Q: The target is a CRP-like cAMP-binding protein from Blautia: MDQLGNYEKILTHSCLFRQKNKEELKKLCSLLGGRIQDYGKGQLLLHEGDTVGQLGIVLEGEVRIVRIDMEGNERLFQKLVPSYMLGADVVCTPTRQSPYSAYGSQDAKVWYFDWMPGHEKWEEELERRLMEFIANENVRKFYRIDILSTKSVRMRVLKYLRIQCRKRGSDTVEIPYSREEMANYLCVNRSVLSDELGRMQEEGLITFRKNRFTLCEGVSSYK

The starting minibinder is: DDDDFSEDDFLEQMVEFFLDLYKENGGDEKEAEDFRKDIDSAKDKLDKYERIIKFLESLIKFFKSQGDDESEEIVYMLKENIDLLKFFIKLAKS

The predicted pose of the binder on its target:
């Protein structure tokens, strides 16, 4: 509660607590309780297979969601920035066993709290918001499967960028990945990705600078 | 708008996604129509959830029979969606 007072803006940007005023937020945080956990860069928050009993909201820093493949290579699934929720998709499963690992890519703080206690009015609203968050995360997973089932590097890039642009409602998007992270996310060799992006730009399909991409006319028409 | 969650829209997106995935991976168009008709015949929301779960279970059998790495990822995803639907059923009953 008082520990969370410095994070009012972060919490009200989260799915669960958006549009809550200071007094409403204070009441909800007091009711939910929980604790803030600090993590150093590279420190593991969650290991694949761990039982997850709490929801988390990132307050500071950045958390990477990964899986380790059969060869021991790290596969990036998502980066969680402040306001994003950790563990919601796991607590809804029968085993509550995490299918992924999570660690801080920089120093991070996460507020953990138990699955909602029972208060009729706000419980219903928060429950609906949790359902919405989980549903949106599920849709993001649909997009990932579609991308990874595509053999063409160019088509993987286009599918990814179309999804990001659709979410933003714009033909221009800043993606949350460095080039190395983007290649990892798309399961493509970094140098192959870089070469393909160059060719796509030469052909007039996209323009880009660093992590900012623009889909050119005609390419963004898929909805 | 982020505040306008529709459970019916979510279920429809899920059904459409998996029907398309089934057809794109060699699924029979007539069987896809049969799945759609079964789901649309649901009498209430709980019945609809149960019919969608049954549909996803049928797709698990289909994709397991394909035997490739891509189908294994799809089977994993199908199982995750079944778990999600069971969770939503629990929420609706509480």
């Amino acid at each position: 509660m008082d520990q969370l007072g410095n994070y009012e803006k972060i919490l009200t940007h989260s799915c669960l607590f958006r549009q809550k005023n200071k007094e409403e937020l204070k009441k909800l945080c007091s009711l939910l309780g929980g604790r803030i956990q600090d993590y150093g860069k590279g420190q593991l928050l969650l290991h694949e297979g761990d039982t997850v009993g709490q929801l988390g909201i990132v307050l500071e820093g950045e958390v990477r969601i990964v899986r380790i493949d059969m060869e021991g290579n790290e596969r990036l699934f998502q980066k969680l920035v402040p306001s994003y929720m950790l563990g919601a998709d796991v607590v809804c499963t029968p085993t509550r066993q995490s299918p992924y690992s999570a660690y801080g890519s920089q120093d991070a703080k996460v507020w953990y709290f138990d699955w909602m206690p029972g208060h009729e009015k706000w419980e219903e609203e928060l429950e609906r918001r949790l359902m919405e968050f989980i549903a949106n995360e599920n849709v993001r997973k649909f997009y990932r499967i579609d991308i990874l089932s595509t053999k063409s590097v160019r088509m993987r890039v286009l599918k990814y960028l179309r999804i990001q642009c659709r979410k933003r409602g714009s033909d221009t998007v800043e993606i949350p990945y460095s080039r190395e992270e983007m290649a990892n996310y798309l399961c493509v060799n970094r140098s192959v990705l870089s070469d393909e992006l160059g060719r796509m730009q030469e052909e007039g399909l996209i323009t880009f600078r660093k992590n900012r991409f623009t889909l050119c006319e005609g390419v963004s028409s898929y909805k | 708008d982020d505040d306008d969650f529709s459970e019916d829209d979510f279920l429809e997106q899920m059904v459409e996604f998996f029907l398309d995935l089934y057809k794109e991976n060699g699924g029979d168009e007539k069987e896809a129509e049969d799945f759609r008709k079964d789901i649309d015949s649901a009498k209430d929301k709980l019945d609809k959830y149960e019919r969608i779960i049954k549909f996803l279970e049928s797709l698990i059998k289909f994709f397991k029979s394909q035997g490739d790495d891509e189908s294994e990822e799809i089977v994993y995803m199908l199982k995750e969606n079944i778990d999600l639907l069971k969770f939503f059923i629990k929420l609706a009953k509480s």

A: Every structure and outcome here is a computed prediction, not a measurement.

Q: How does L21V affect the predicted favourability of binding?

A: It is essentially unaffected. Neither leucine nor the smaller valine makes steady contact with the target from this spot in the binder's first helix. The starting design remains the running best.

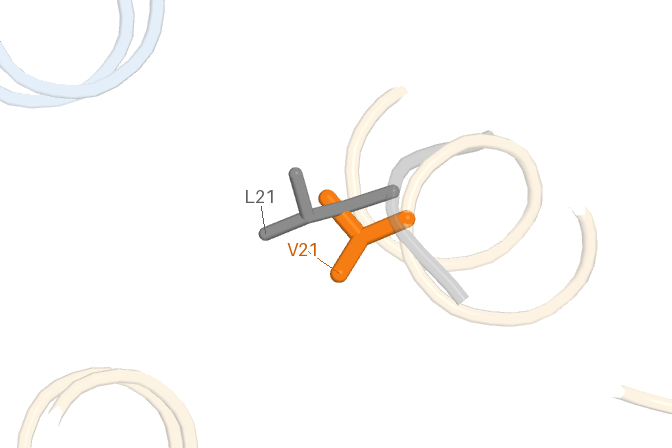
L21V, with the old side chain gray and the new one orange; target residues, blue in these close-ups, are too distant to appear. Here and below, any dashes link polar atoms that lie close in one sampled model; the discussion ignores those that don't recur across predictions.

Q: Compared with the running best, does E73M/D83V improve binding?

A: No, predicted binding declines, and the variant cannot be placed reliably. Both mutations remove acids from the binder's fourth helix, where E73 has no steady partner and D83 rests against target P94. Either could be responsible, and both are dropped.

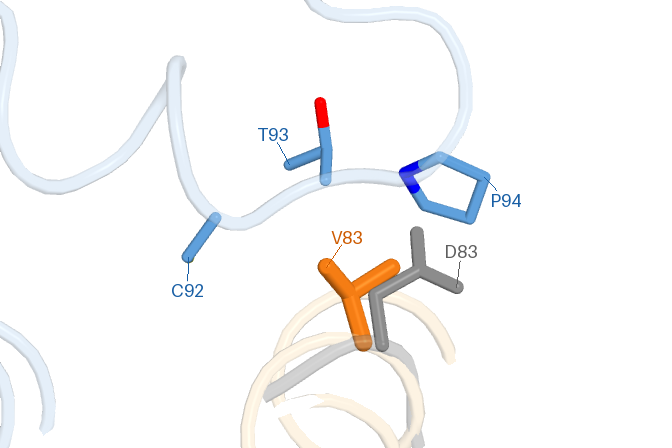
D83V laid onto the earlier pose, beside target C92, T93 and P94.

Q: Does E72Y show enhanced affinity over the running best?

A: No, the computed affinity is comparable. In this design, neither glutamate nor tyrosine engages the target steadily from that fourth-helix position, so the mutation is not kept.

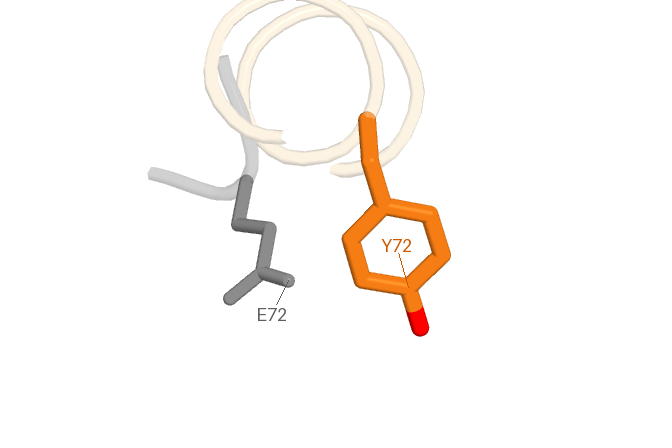
E72Y, with no target residue near enough to draw.

Q: Does E7K bind more tightly than the running best?

A: No, it is predicted to bind less tightly, with an uncertain pose. Binder E7, in the first helix, lies against target M131. Reversing its charge near target R128 might introduce repulsion, though that is only an inference. E7 stays.

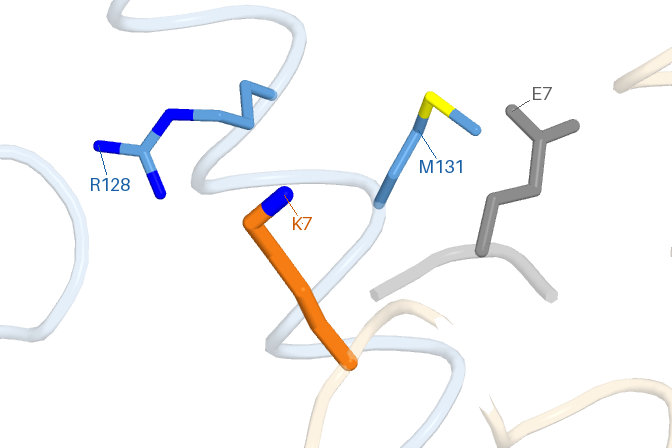
E7K laid onto the earlier pose, beside target R128 and M131.

Q: Imagine the running best with F5V/E70Y. How would its affinity compare?

A: It is expected to be lower, and no dependable pose emerges. Binder F5, in the opening loop, covers target M131, E132 and A135, while fourth-helix E70 only grazes target S149. Valine would plausibly cover less than the ring does, but the effects cannot be separated. Neither is kept.

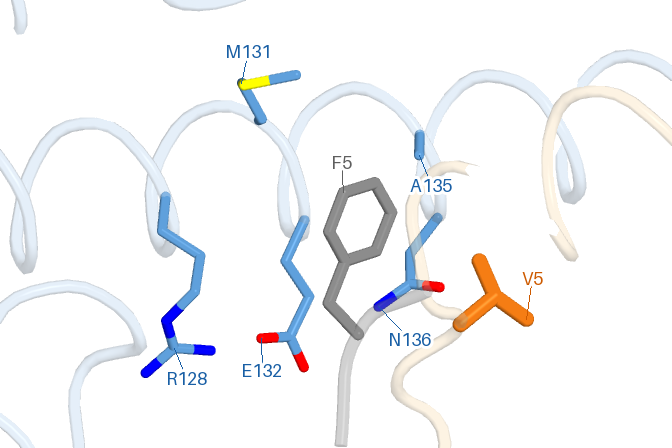
F5V laid onto the earlier pose, among target R128, M131, E132, A135 and N136.

Q: What does D69Q/E70L/Y76K do to the favourability of binding?

A: It goes up in the prediction, making this the running best. All three sit in the binder's fourth helix. Q69 reaches target M70, where aspartate had no steady contact. L70 settles against target I145 and S149, plausibly a better home for leucine than for an acid. K76 replaces a tyrosine that brushed target R67 and P99, and puts a like charge near R67, so not every mutation need be helping.

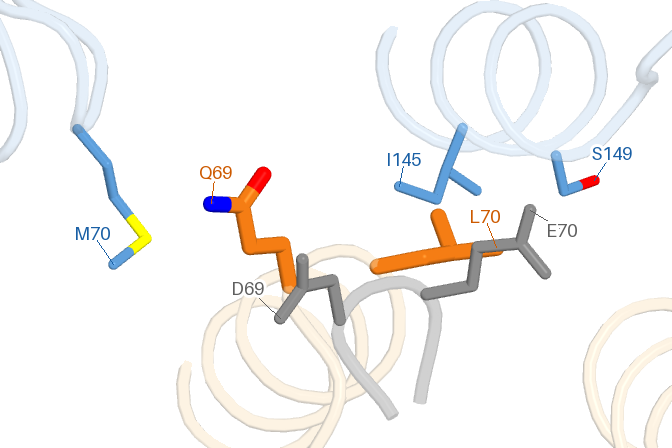
E70L and D69Q, with target M70, I145 and S149.

Q: Against that running best, does Q13E/E73Q/L84Q improve binding?

A: No, predicted binding declines sharply and the pose becomes unreliable. Beforehand, binder Q13 touches target V139, binder E73 skims target R67 and I145, and binder L84 nestles against target I134 and N138. Putting a polar amide in that leucine's partly hydrophobic site is a likely cost, though it is not isolated. All are discarded.

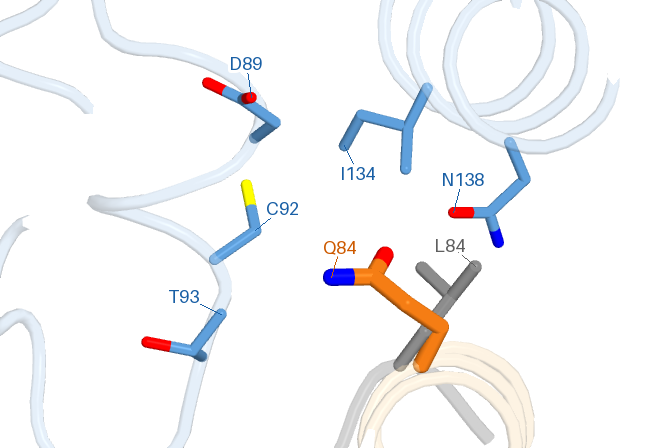
L84Q, with target D89, C92, T93, I134 and N138.

Q: Does L70K enhance affinity?

A: No, modelled affinity is diminished. Lysine gives up leucine's hold on target I145 and S149. Elsewhere, binder F10 leaves target N138 and binder F17 leaves I145, although binder S94 gains target G118. This single mutation suggests that position 70 benefits from a hydrophobic side chain, and L70 stays.

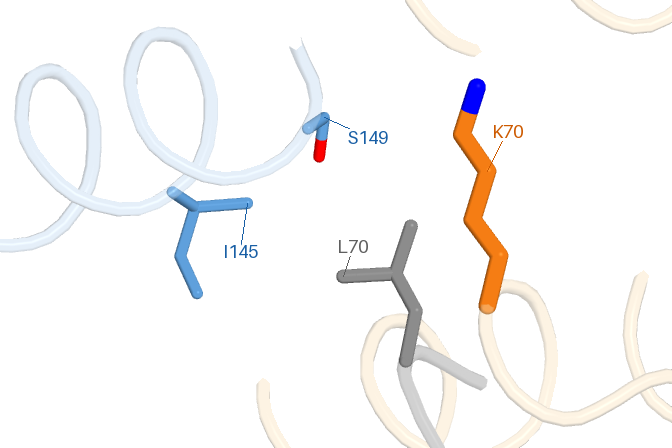
L70K, with target I145 and S149.

Q: Does D2S/K37N/E80D bind more tightly than the running best?

A: No, about as tightly, by prediction. Binder positions 2, in the loop, and 37, in the second helix, lack steady contacts before and after. Shortening fourth-helix E80 breaks its salt bridge to target R67, with no evident net cost. The running best is unchanged.

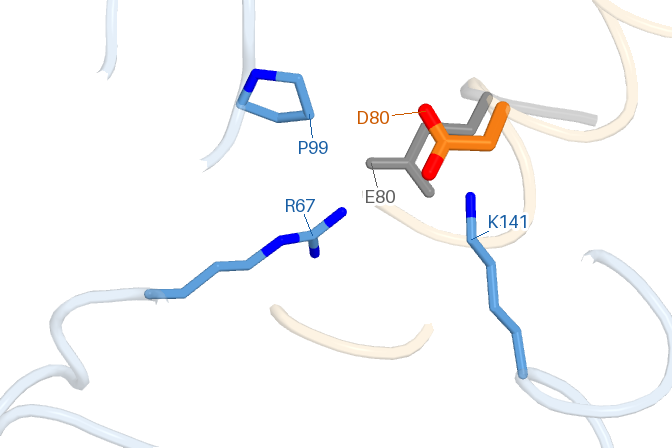
E80D, with target R67, P99 and K141.

Q: Suppose the only difference is D2S/E72Y. How does affinity compare?

A: Predicted affinity is higher, and both are carried forward. Neither old residue had a steady partner. Now binder S2 brushes target R18 and E132, and binder Y72 lies on target D69 and M70. Binder L21 also gains target I145, L70 gains target L148, and K76 hydrogen-bonds to the backbone of target I68.

E72Y alone made no difference earlier, so its value may depend on the neighbouring mutations adopted since, or on D2S.

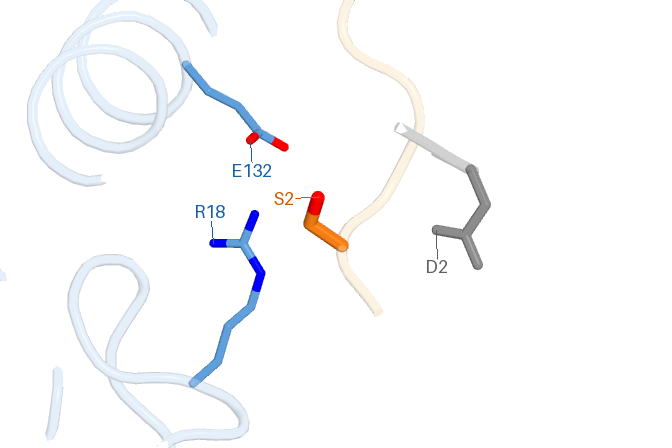
D2S, with the old binder laid onto the new pose, beside target R18 and E132.

Q: How is the favourability of binding affected by L21F/Q69M/E73F?

A: It drops steeply in the model, so none is adopted. Binder position 21 shifts from target I145 to S149. Binder M69 touches target E71, abandoning glutamine's contacts with target D69 and M70, including a backbone hydrogen bond that methionine's side chain cannot make. Binder F73 merely skims I145, which glutamate already did. Binder Y72 also loses target D69, and K76 its backbone bond. More hydrophobic surface apparently cannot substitute for fit.

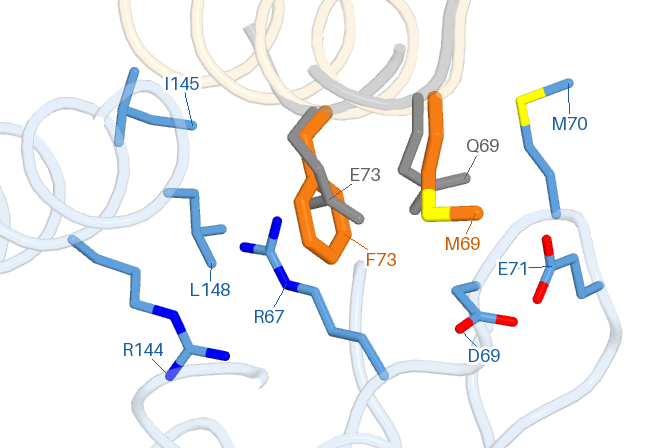
Q69M and E73F, with target R67, D69, M70, E71, R144, I145 and L148.

Q: Relative to the running best, does M77V improve binding?

A: Yes, predicted binding improves greatly, giving a new running best. Valine meets the same target residues from the fourth helix as methionine did: K141, F142 and I145. The contacts therefore do not explain the gain. Perhaps a compact, less flexible side chain lets the helix seat better.

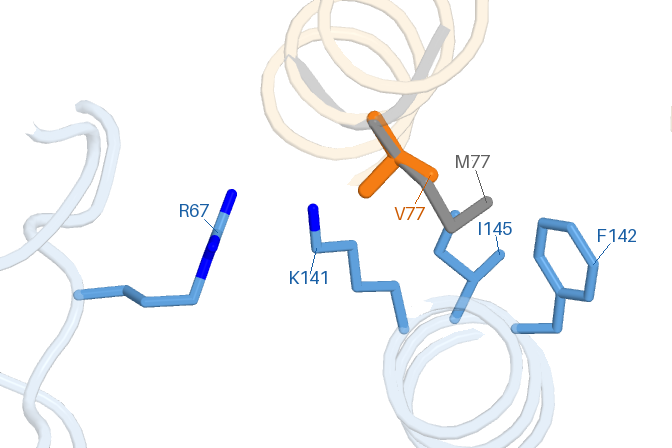
M77V, with target R67, K141, F142 and I145.

Q: Does D1N/F18Y/Y72E show enhanced affinity?

A: No, the computed affinity is diminished, and all are set aside. Binder position 1 stays clear of the target, and position 18 meets target F142 with either ring. E72 only grazes target M70, where tyrosine covered both it and D69. Binder Q69 loses its backbone hydrogen bond too, while binder D3 gains a salt bridge to target R18. Losing Y72 is a plausible cause, but is not tested alone.

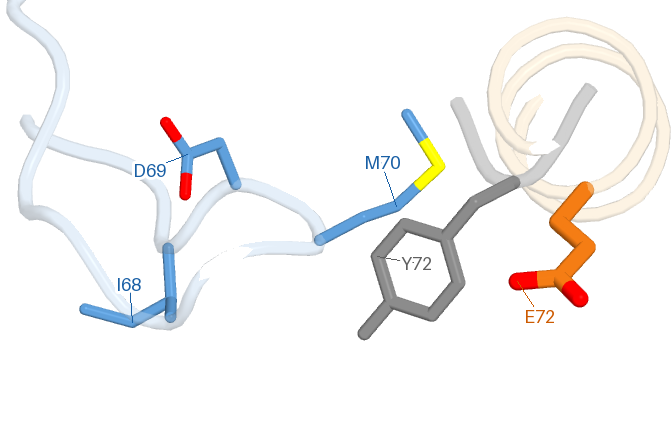
Y72E, with target I68, D69 and M70.

Q: Does F10Y/E80D/F88M bind more tightly than the running best?

A: Yes, it is predicted to bind more tightly and becomes the running best. In the binder's first helix, Y10 keeps phenylalanine's contact with target A135, adds V139 and N138, and hydrogen-bonds to N138. Binder D80 lets go of target P99 but this time retains salt bridges to R67 and K141. Binder M88 takes over the ring's contact with target M131.

Nearby, binder L84 trades target N138 for A135, and F87 gains target L130. Tyrosine's hydroxyl is an appealing explanation, but the credit belongs to the set.

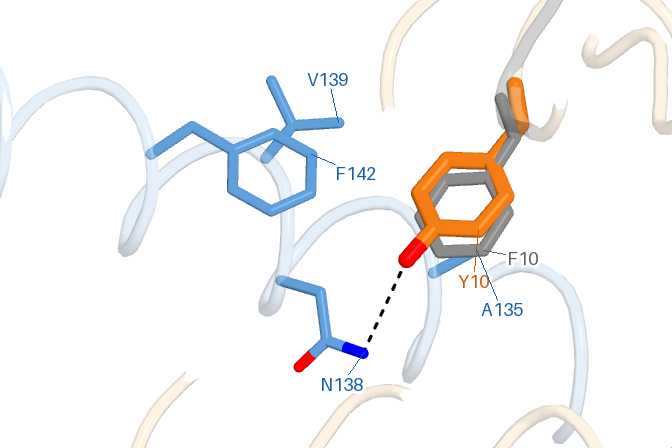
F10Y, with target A135, N138, V139 and F142.

Q: Picture the running best with just V77Y. How would its affinity compare?

A: It is expected to be much lower, so valine stays. Tyrosine still touches target K141 and I145 but loses F142, and binder N81 no longer packs against target N138. Together with M77V, this suggests a tight site that suits a small side chain.

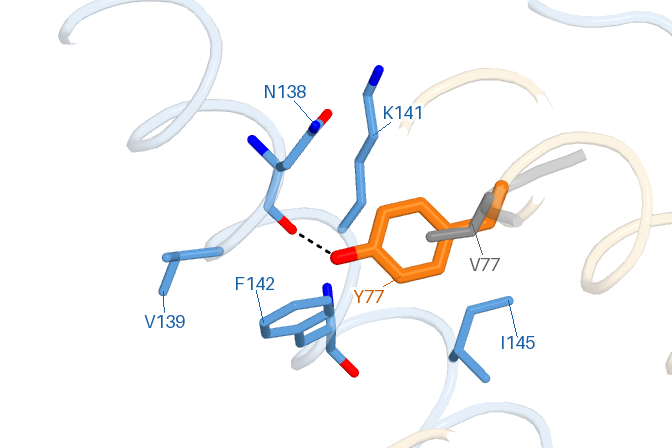
V77Y, with target N138, V139, K141, F142 and I145.

Q: Which design is best overall?

A: The one from the F10Y/E80D/F88M step, which has a confidently modelled interface and is predicted to bind far better than the start. It carries D2S/F10Y/D69Q/E70L/E72Y/Y76K/M77V/E80D/F88M.

Its sequence is: DSDDFSEDDYLEQMVEFFLDLYKENGGDEKEAEDFRKDIDSAKDKLDKYERIIKFLESLIKFFKSQGDQLSYEIVKVLKDNIDLLKFMIKLAKS

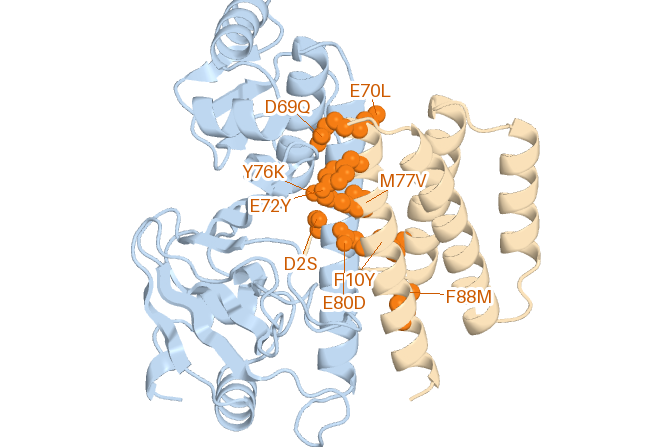
The final complex, with the target pale blue, the binder pale orange and side chains that differ from the start as orange spheres.

Q: What does this target want from a binder?

A: The predictions favor hydrophobic coverage of the target's helical surface from E127 to S149. Binder F5, L84, F87, M88 and L91 cover the region around target M131, I134 and A135. Binder M14, F17, F18, L21, I74 and V77 surround target F142 and I145. The clearest preferences, from single mutations, are compact valine at binder position 77 and leucine over lysine at 70.

Polar contacts complete the modelled interface, though their individual value is less certain. Binder Y10 and N81 hydrogen-bond to target N138, and an acid at 80 pairs with target R67 and K141. Binder Q69 and K76 bond to the backbone of target M70 and I68, respectively, while Y72 lies across target D69 and M70.

The predictions argue against bulk at binder position 77 and against lysine at 70 or, in the starting design, at 7. More tentatively, since these mutations came in groups, they discourage shrinking F5, making L84 polar, or replacing Q69 or Y72.